The target is human translationally-controlled tumor protein, a small protein conserved across eukaryotes. The site addressed here is made mostly of loops, with a helix alongside.

Target sequence: MIIYRDLISHDEMFSDIYKIREIADGLCLEVEGKMVSRTEGNIDDSLIGGNASAEGPEGEGTESTVITGVDIVMNHHLQETSFTKEAYKKYIKDYMKSIKGKLEEQRPERVKPFMTGAAEQIKHILANFKNYQFFIGENMNPDGMVALLDYREDGVTPYMIFFKDGLEMEKC

The starting design is an 81-residue minibinder with three helices: NEEDEDDEGGGGIISPAKARRNVRQYVKDVKRYMKAGDVRDAKILLNTAKKALPRVENAAIAAVIELLMRKLRREIRILEQ

Co-folded model of the target and the binder:
Amino acid sequence: MIIYRDLISHDEMFSDIYKIREIADGLCLEVEGKMVSRTEGNIDDSLIGGNASAEGPEGEGTESTVITGVDIVMNHHLQETSFTKEAYKKYIKDYMKSIKGKLEEQRPERVKPFMTGAAEQIKHILANFKNYQFFIGENMNPDGMVALLDYREDGVTPYMIFFKDGLEMEKC
Amino acid sequence: NEEDEDDEGGGGIISPAKARRNVRQYVKDVKRYMKAGDVRDAKILLNTAKKALPRVENAAIAAVIELLMRKLRREIRILEQ
Repeated sequence: MIIYRDLISHDEMFSDIYKIREIADGLCLEVEGKMVSRTEGNIDDSLIGGNASAEGPEGEGTESTVITGVDIVMNHHLQETSFTKEAYKKYIKDYMKSIKGKLEEQRPERVKPFMTGAAEQIKHILANFKNYQFFIGENMNPDGMVALLDYREDGVTPYMIFFKDGLEMEKC
Repeated sequence: NEEDEDDEGGGGIISPAKARRNVRQYVKDVKRYMKAGDVRDAKILLNTAKKALPRVENAAIAAVIELLMRKLRREIRILEQ
């Protein structure tokens, strides 16, 4: 099994159990998930922040709660956050600088493709900003990657977008 | 990658880099308090972190503080059930 970790925070972001494809000329990984429902007696903080409904199951007096959310988010305890467009611009500028520094040391041939591709991807993100939900890793490291969540045209199939150069793979 | 200048003498204001380090520690402590069910200490420390945000000058840290505040409010509602 391959675990994809945030290169900066080392938080587990997803694994190879999902359908993964490269997009934007290999700049990003698109990871397709599914909506799942789980029964939970005590709600984990990571699940509450993960696009989950806290409204309970049917039946009076039950002590369990049905949590509905994106499987990627629930499985890897991703934490939903929010940005204004202005705040995201500031964040992503610093993030690009951090990844550029890593690439200069480890994979210098990726520097130009990353910086050029990221600029294009950021324009696309800003143009569609209201369509995205934003997630960070379980440990909420502010310097790490912010992953994006969107839905297919059917409105029910979720997919998440990650910067490939901001990930490290770990074989378990 | 922080340019670290300890300039507490420079106008009596903590540098943005030092403020970021402090708030990162507050975030860690808040998570620990919430896991232990100590919502009072978590709330006090989150309020302290929120007051420091203008000095931090970092949008991602601000997003994390807002996230933690939302999680804490939800936890308090659950405990009041």

All structures and binding effects described here are computed predictions, and none was measured in an experiment.

At the start, the binder's third helix supplies most of the interface. Its Ala59 and Ala63 rest on target Ala87 and Phe83, while its Ala60, Ile61, Val64, Leu67 and Leu68 cover a patch formed by target Ile136, Met140 and Pro142. Binder Arg70 and Lys71 hydrogen-bond to the target's Glu80 backbone and Gln79. From the first helix, Arg24 forms a salt bridge with target Asp143, and Lys31 reaches target Asn139 and Met140. Each trial alters the parent sequence, meaning the best design so far.

Trial 1. What does M34H+I61E+L67R+K71H do to the starting design?

Result: The variant is predicted to bind more weakly and is set aside. It has no reliable bound position, so its new contacts are unknown. Binder Ile61 lay on target Pro142, and Leu67 on target Ile136 and Met140. Placing charges against these nonpolar side chains is probably costly, and the shorter His71 may not reach target Gln79.

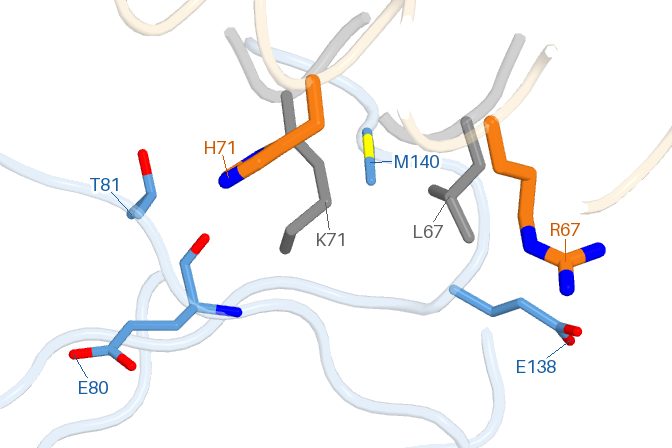
L67R and K71H are shown near target Glu80, Thr81, Glu138 and Met140, with the old binder overlaid on the new pose, old side chains gray, new ones orange and target residues blue. In every panel, a dashed line is a polar contact in that particular model; the text follows the consensus of the predictions, so the two can differ.

Trial 2. How does K31M+A42M+A60G+R73E fare?

Result: This design is predicted to bind far more tightly and becomes the parent sequence. Binder Met31 gives up lysine's hydrogen bond to the target Asn139 backbone but stays against Met140, a good partner for an uncharged side chain. Gly60 only grazes target Tyr91 and Pro142, while neighboring Ala59 gains contact with target Lys90 and Tyr91, so removing a methyl group may let the helix settle closer. Binder Arg20 now meets target Asp143, and Arg24 loses its salt bridge there. Positions 42 and 73 make no steady contact, and no single change can take the credit.

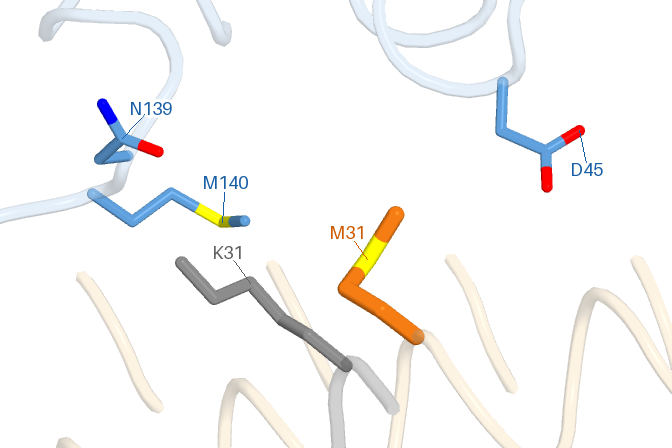
K31M is shown with target Asp45, Asn139 and Met140.

Trial 3. What follows from V23A+Y33F+D38W+E57L?

Result: Predicted binding is much weaker, and the parent sequence stays. Of these binder positions, only Val23 touched the target steadily, at Pro142. Alanine may be too short to cover that ring, though without a dependable pose the other changes cannot be excused.

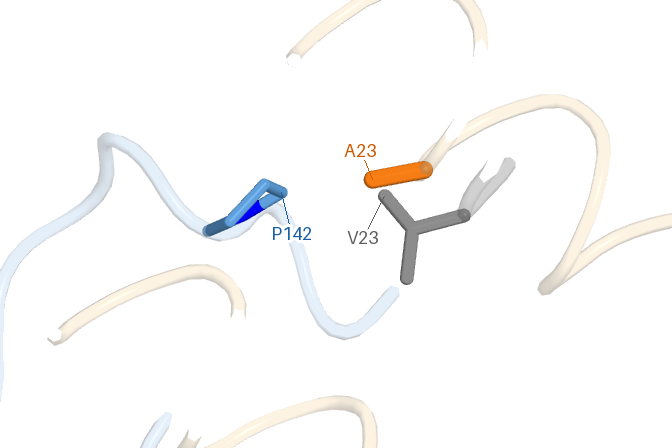
V23A is shown beside target Pro142.

Trial 4. What is the effect of A17S+R24Q+K51S+R74K?

Result: The binder is predicted to bind slightly more tightly, and all four changes are carried forward. Gln24 brushes target Asn141, where the arginine had no lasting contact. The other three positions stay off the target, so the contacts explain little of this small gain.

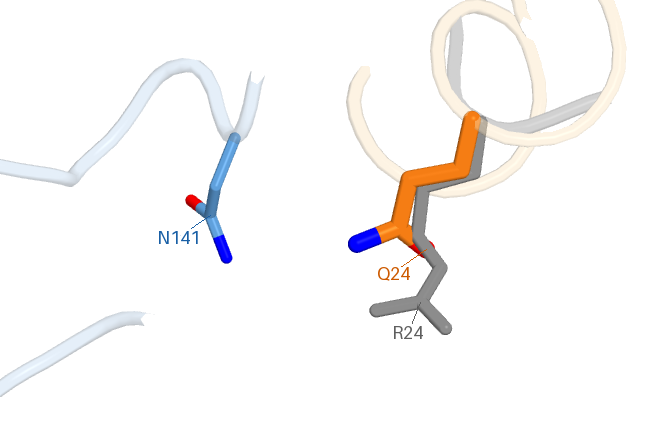
R24Q is shown beside target Asn141.

Trial 5. How does the binder respond to R20N+V27I+A59H+A63L?

Result: It is predicted to bind far more weakly, and cannot be placed on the target with confidence. In the parent sequence, Arg20 forms a salt bridge with target Asp143, which neutral asparagine cannot do. Binder Ala59 sits against the target helix, and Ala63 is close enough for its backbone to hydrogen-bond to target Thr81, so larger residues may crowd both spots. V27I also adds bulk beside target Met140.

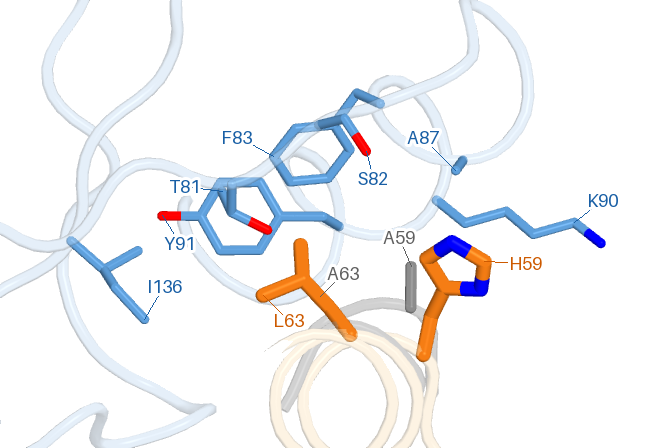
A63L and A59H are shown with target Thr81, Phe83, Ala87, Lys90 and Tyr91.

Trial 6. What happens with E2K+V27I+A63I+R70K?

Result: Weaker binding is predicted. Binder Ile63 keeps alanine's contacts and also leans on target Thr81, and Ile27 still meets target Met140. Elsewhere, however, binder Arg20, Val23 and Ala59 lose their packing against target Asp143, Pro142 and Ala87, respectively, which suggests that the added bulk nudges the helices out of place. Lys70 keeps arginine's hydrogen bond to target Ser82 but drops the one to the Glu80 backbone.

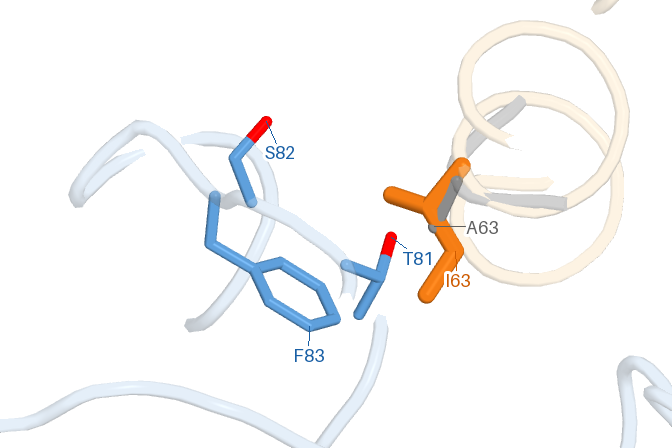
A63I is shown with target Thr81, Ser82 and Phe83.

Trial 7. Where does G9E+A59P+L68M+R70K lead?

Result: This variant is predicted to bind much more weakly. Binder Pro59 and Met68 retain the partners of the residues they replace, and the Glu57 backbone gains a hydrogen bond to target Lys90. Yet Val23 leaves target Pro142, Leu67 leaves target Ile136, and Lys70 again misses target Glu80. Proline restricts the backbone and may alter how the third helix starts, although its effect is not isolated here.

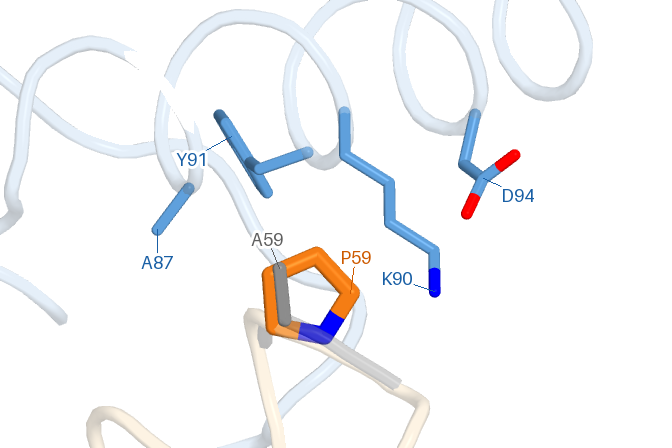
A59P is shown with target Ala87, Lys90, Tyr91 and Asp94.

Trial 8. What comes of N58H+E66N+K71M+E75S?

Result: Binding is predicted to be far weaker, and the binder shifts on the target. Met71 cannot make lysine's hydrogen bond to target Gln79 and lies against target Ala52 and Met140 instead. Binder His58 bonds to target Asp143, while Lys74, Ser75 and Ile78 reach target Glu55, Pro57 and Glu60. Meanwhile Leu67 loses target Ile136, and Arg70 its bond to target Glu80. The new contacts apparently do not repay the disturbance to the original site.

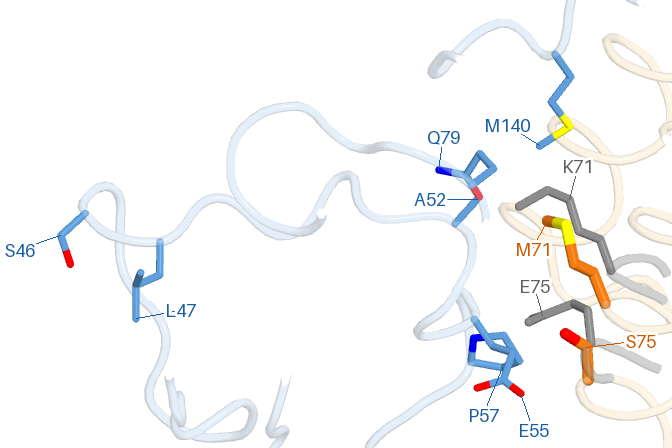
K71M and E75S are shown with target Ala52, Glu55, Pro57, Gln79 and Met140.

Trial 9. How does D6E+D38W+A62R compare with the parent sequence?

Result: It is predicted to bind more weakly. None of these residues holds the target before or after, so the effect seems indirect, perhaps through a bulky tryptophan in the loop between the first two helices. Binder Glu57 and Lys74 gain polar contacts with target Lys90 and Asp45, but Leu67 again parts from target Ile136, and Arg70 from the target Glu80 backbone.

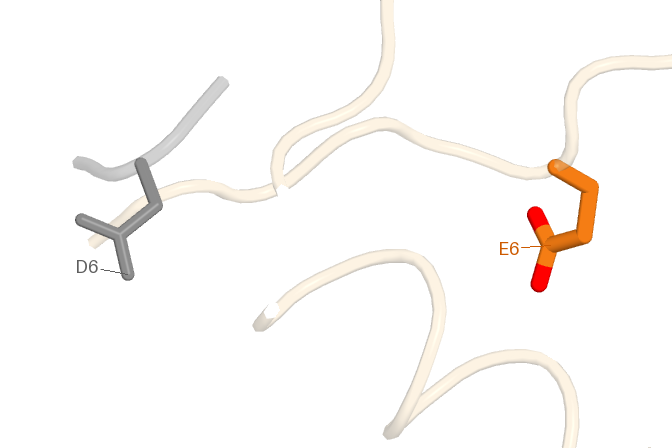
D6E is shown with the old binder overlaid on the new pose and no target residue near enough to draw.

Trial 10. What does R20N+A59Y+R70D+K74W bring?

Result: The prediction is much weaker binding, with no trustworthy pose. R20N removes the charge that paired with target Asp143, and A59Y puts a large ring where a methyl group fitted against target Ala87, Lys90 and Tyr91. R70D places a short, negative side chain near target Glu80. Any of these could contribute.

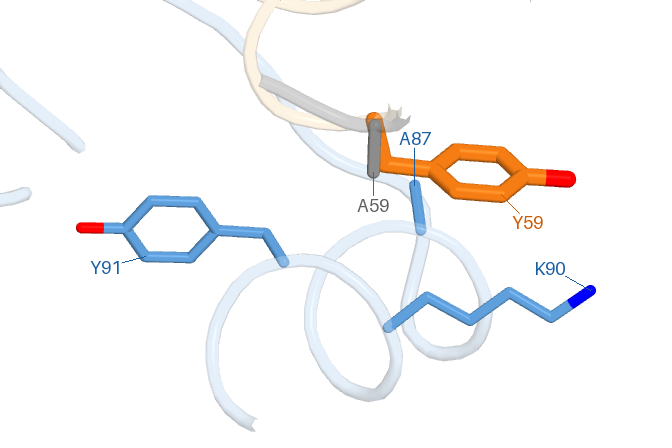
A59Y is shown with target Ala87, Lys90 and Tyr91.

Trial 11. How does R20H+M34T+V64Y+E75N turn out?

Result: The design is predicted to bind far more weakly, and its placement is uncertain. Binder Val64 nestled against target Met140 and Pro142, where tyrosine probably lacks room. His20, shorter than arginine and mostly neutral, is also a less likely partner for target Asp143.

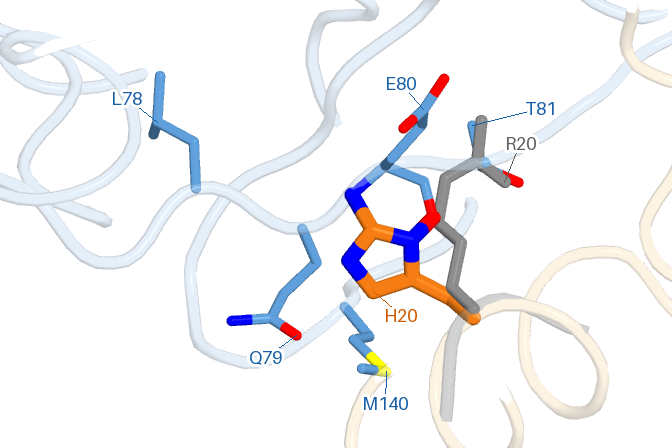
R20H is shown with target Leu78, Gln79, Glu80, Thr81 and Met140, the old binder overlaid on the new pose.

Trial 12. What happens with D6E+A49L+A62R?

Result: This variant is predicted to bind more tightly and becomes the parent sequence. No changed residue contacts the target steadily, so the interface offers no direct explanation. Trial 9 shared D6E+A62R and the same parent, so the difference between them lies in having A49L in place of D38W. Leucine in the second helix may firm up the binder's own fold, but A49L is never tested alone.

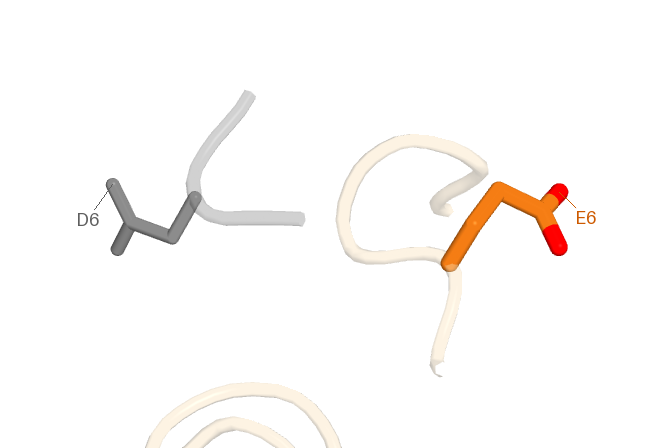
D6E is shown with the old binder superimposed on the new pose and no target residue within drawing range.

Trial 13. What is the effect of V27H+I61W+A63M?

Result: Far weaker binding is predicted, and no convincing pose emerges. Binder Val27, Ile61 and Ala63 rested on target Met140, Pro142 and Phe83, respectively. Every replacement is larger, and histidine is also more polar, so together they probably overfill a close nonpolar fit.

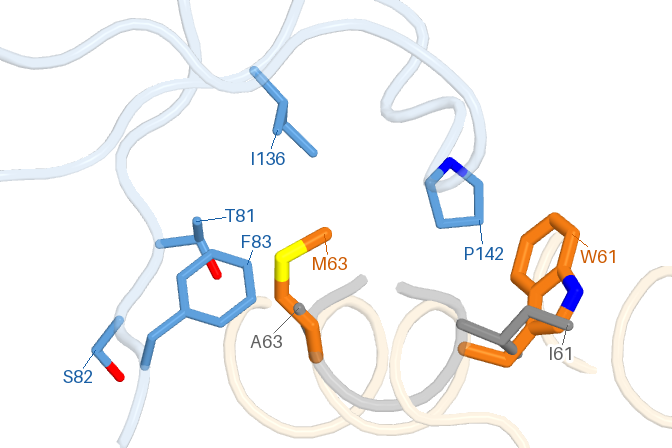
A63M and I61W are shown with target Thr81, Ser82, Phe83, Ile136 and Pro142.

Trial 14. How does R20N+V64M+E66Q+R70H fare?

Result: It is predicted to bind much more weakly, again without a reliable pose. Binder Glu66 and Arg70 only skim the target around Ser82 in the current parent sequence. The likelier causes are therefore the loss of Arg20's salt bridge to target Asp143 and the longer Met64 pressing into target Met140 and Pro142.

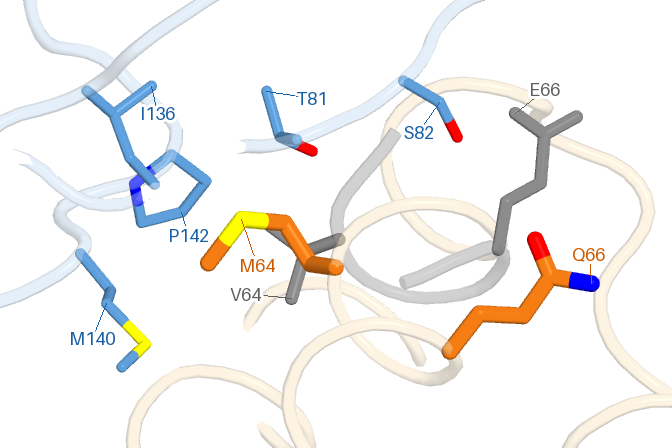
V64M and E66Q are shown with target Thr81, Ser82, Ile136, Met140 and Pro142.

Trial 15. What follows from D4E+Y33V+E57K+R70K?

Result: The binder is predicted to bind more weakly. Lys70 forms a hydrogen bond to target Ser82, which arginine was only brushing, but Leu67 loses target Ile136 and Leu68 loses target Met140. That packing may be worth more than the bond. The other changed positions have no steady target contact, and why the leucines move is unclear.

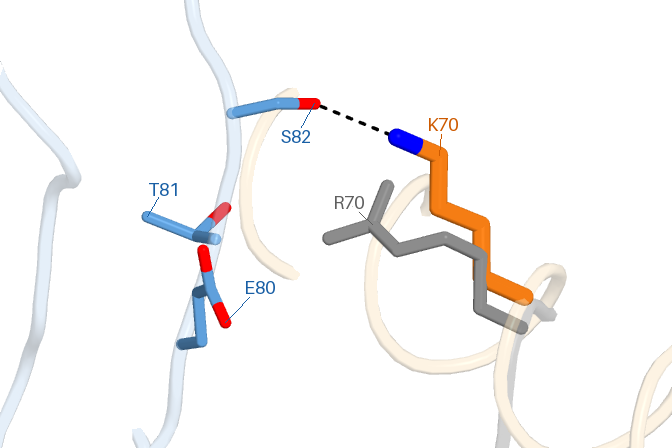
R70K is shown with target Glu80, Thr81 and Ser82.

Trial 16. What does E6D+Q24R+L49A+S51K do?

Result: Restoring these four starting residues gives a design predicted to bind far more weakly. Binder Arg24 gains a hydrogen bond to the target Asn139 backbone, and Arg77 and Ile78 reach target Glu60, but Leu68 comes away from target Met140. Positions 6, 49 and 51 remain off the target. The outcome fits a supporting role for Leu49 without proving one.

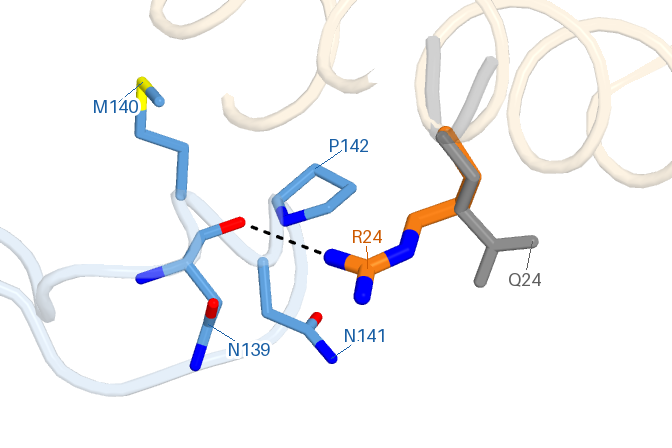
Q24R is shown with target Asn139, Met140, Asn141 and Pro142.

The best design overall comes from trial 12 and is predicted to bind far more tightly than the start, with a confidently modelled interface. It combines K31M+A42M+A60G+R73E, A17S+R24Q+K51S+R74K and D6E+A49L+A62R.

Final sequence: NEEDEEDEGGGGIISPSKARRNVQQYVKDVMRYMKAGDVRDMKILLNTLKSALPRVENAGIRAVIELLMRKLEKEIRILEQ

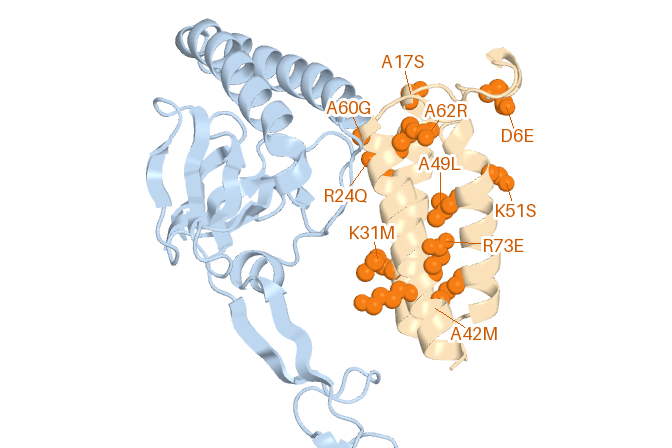
The whole final complex is shown with the target pale blue, the binder pale orange and side chains that differ from the start as orange spheres.

Against this target, the predictions favor a close nonpolar cover over Ile136, Met140 and Pro142, supplied by binder Val23, Val27, Ile61, Val64, Leu67 and Leu68. They favor small residues where the third helix approaches the target: Ala59 against target Ala87, Lys90 and Tyr91, and Ala63 against target Phe83, with its backbone bonded to Thr81. At the edges they favor long, positive side chains, with binder Arg20 pairing with target Asp143 and Lys71 bonding to target Gln79. Every variant replacing binder Arg70 also fares worse, although its final contacts are light.

Because the changes come in groups, these preferences are inferences. They argue against putting charges or large rings in the nonpolar patch, enlarging binder positions 59, 63 and 64, or accepting new peripheral contacts at the cost of the leucines' hold on target Ile136 and Met140.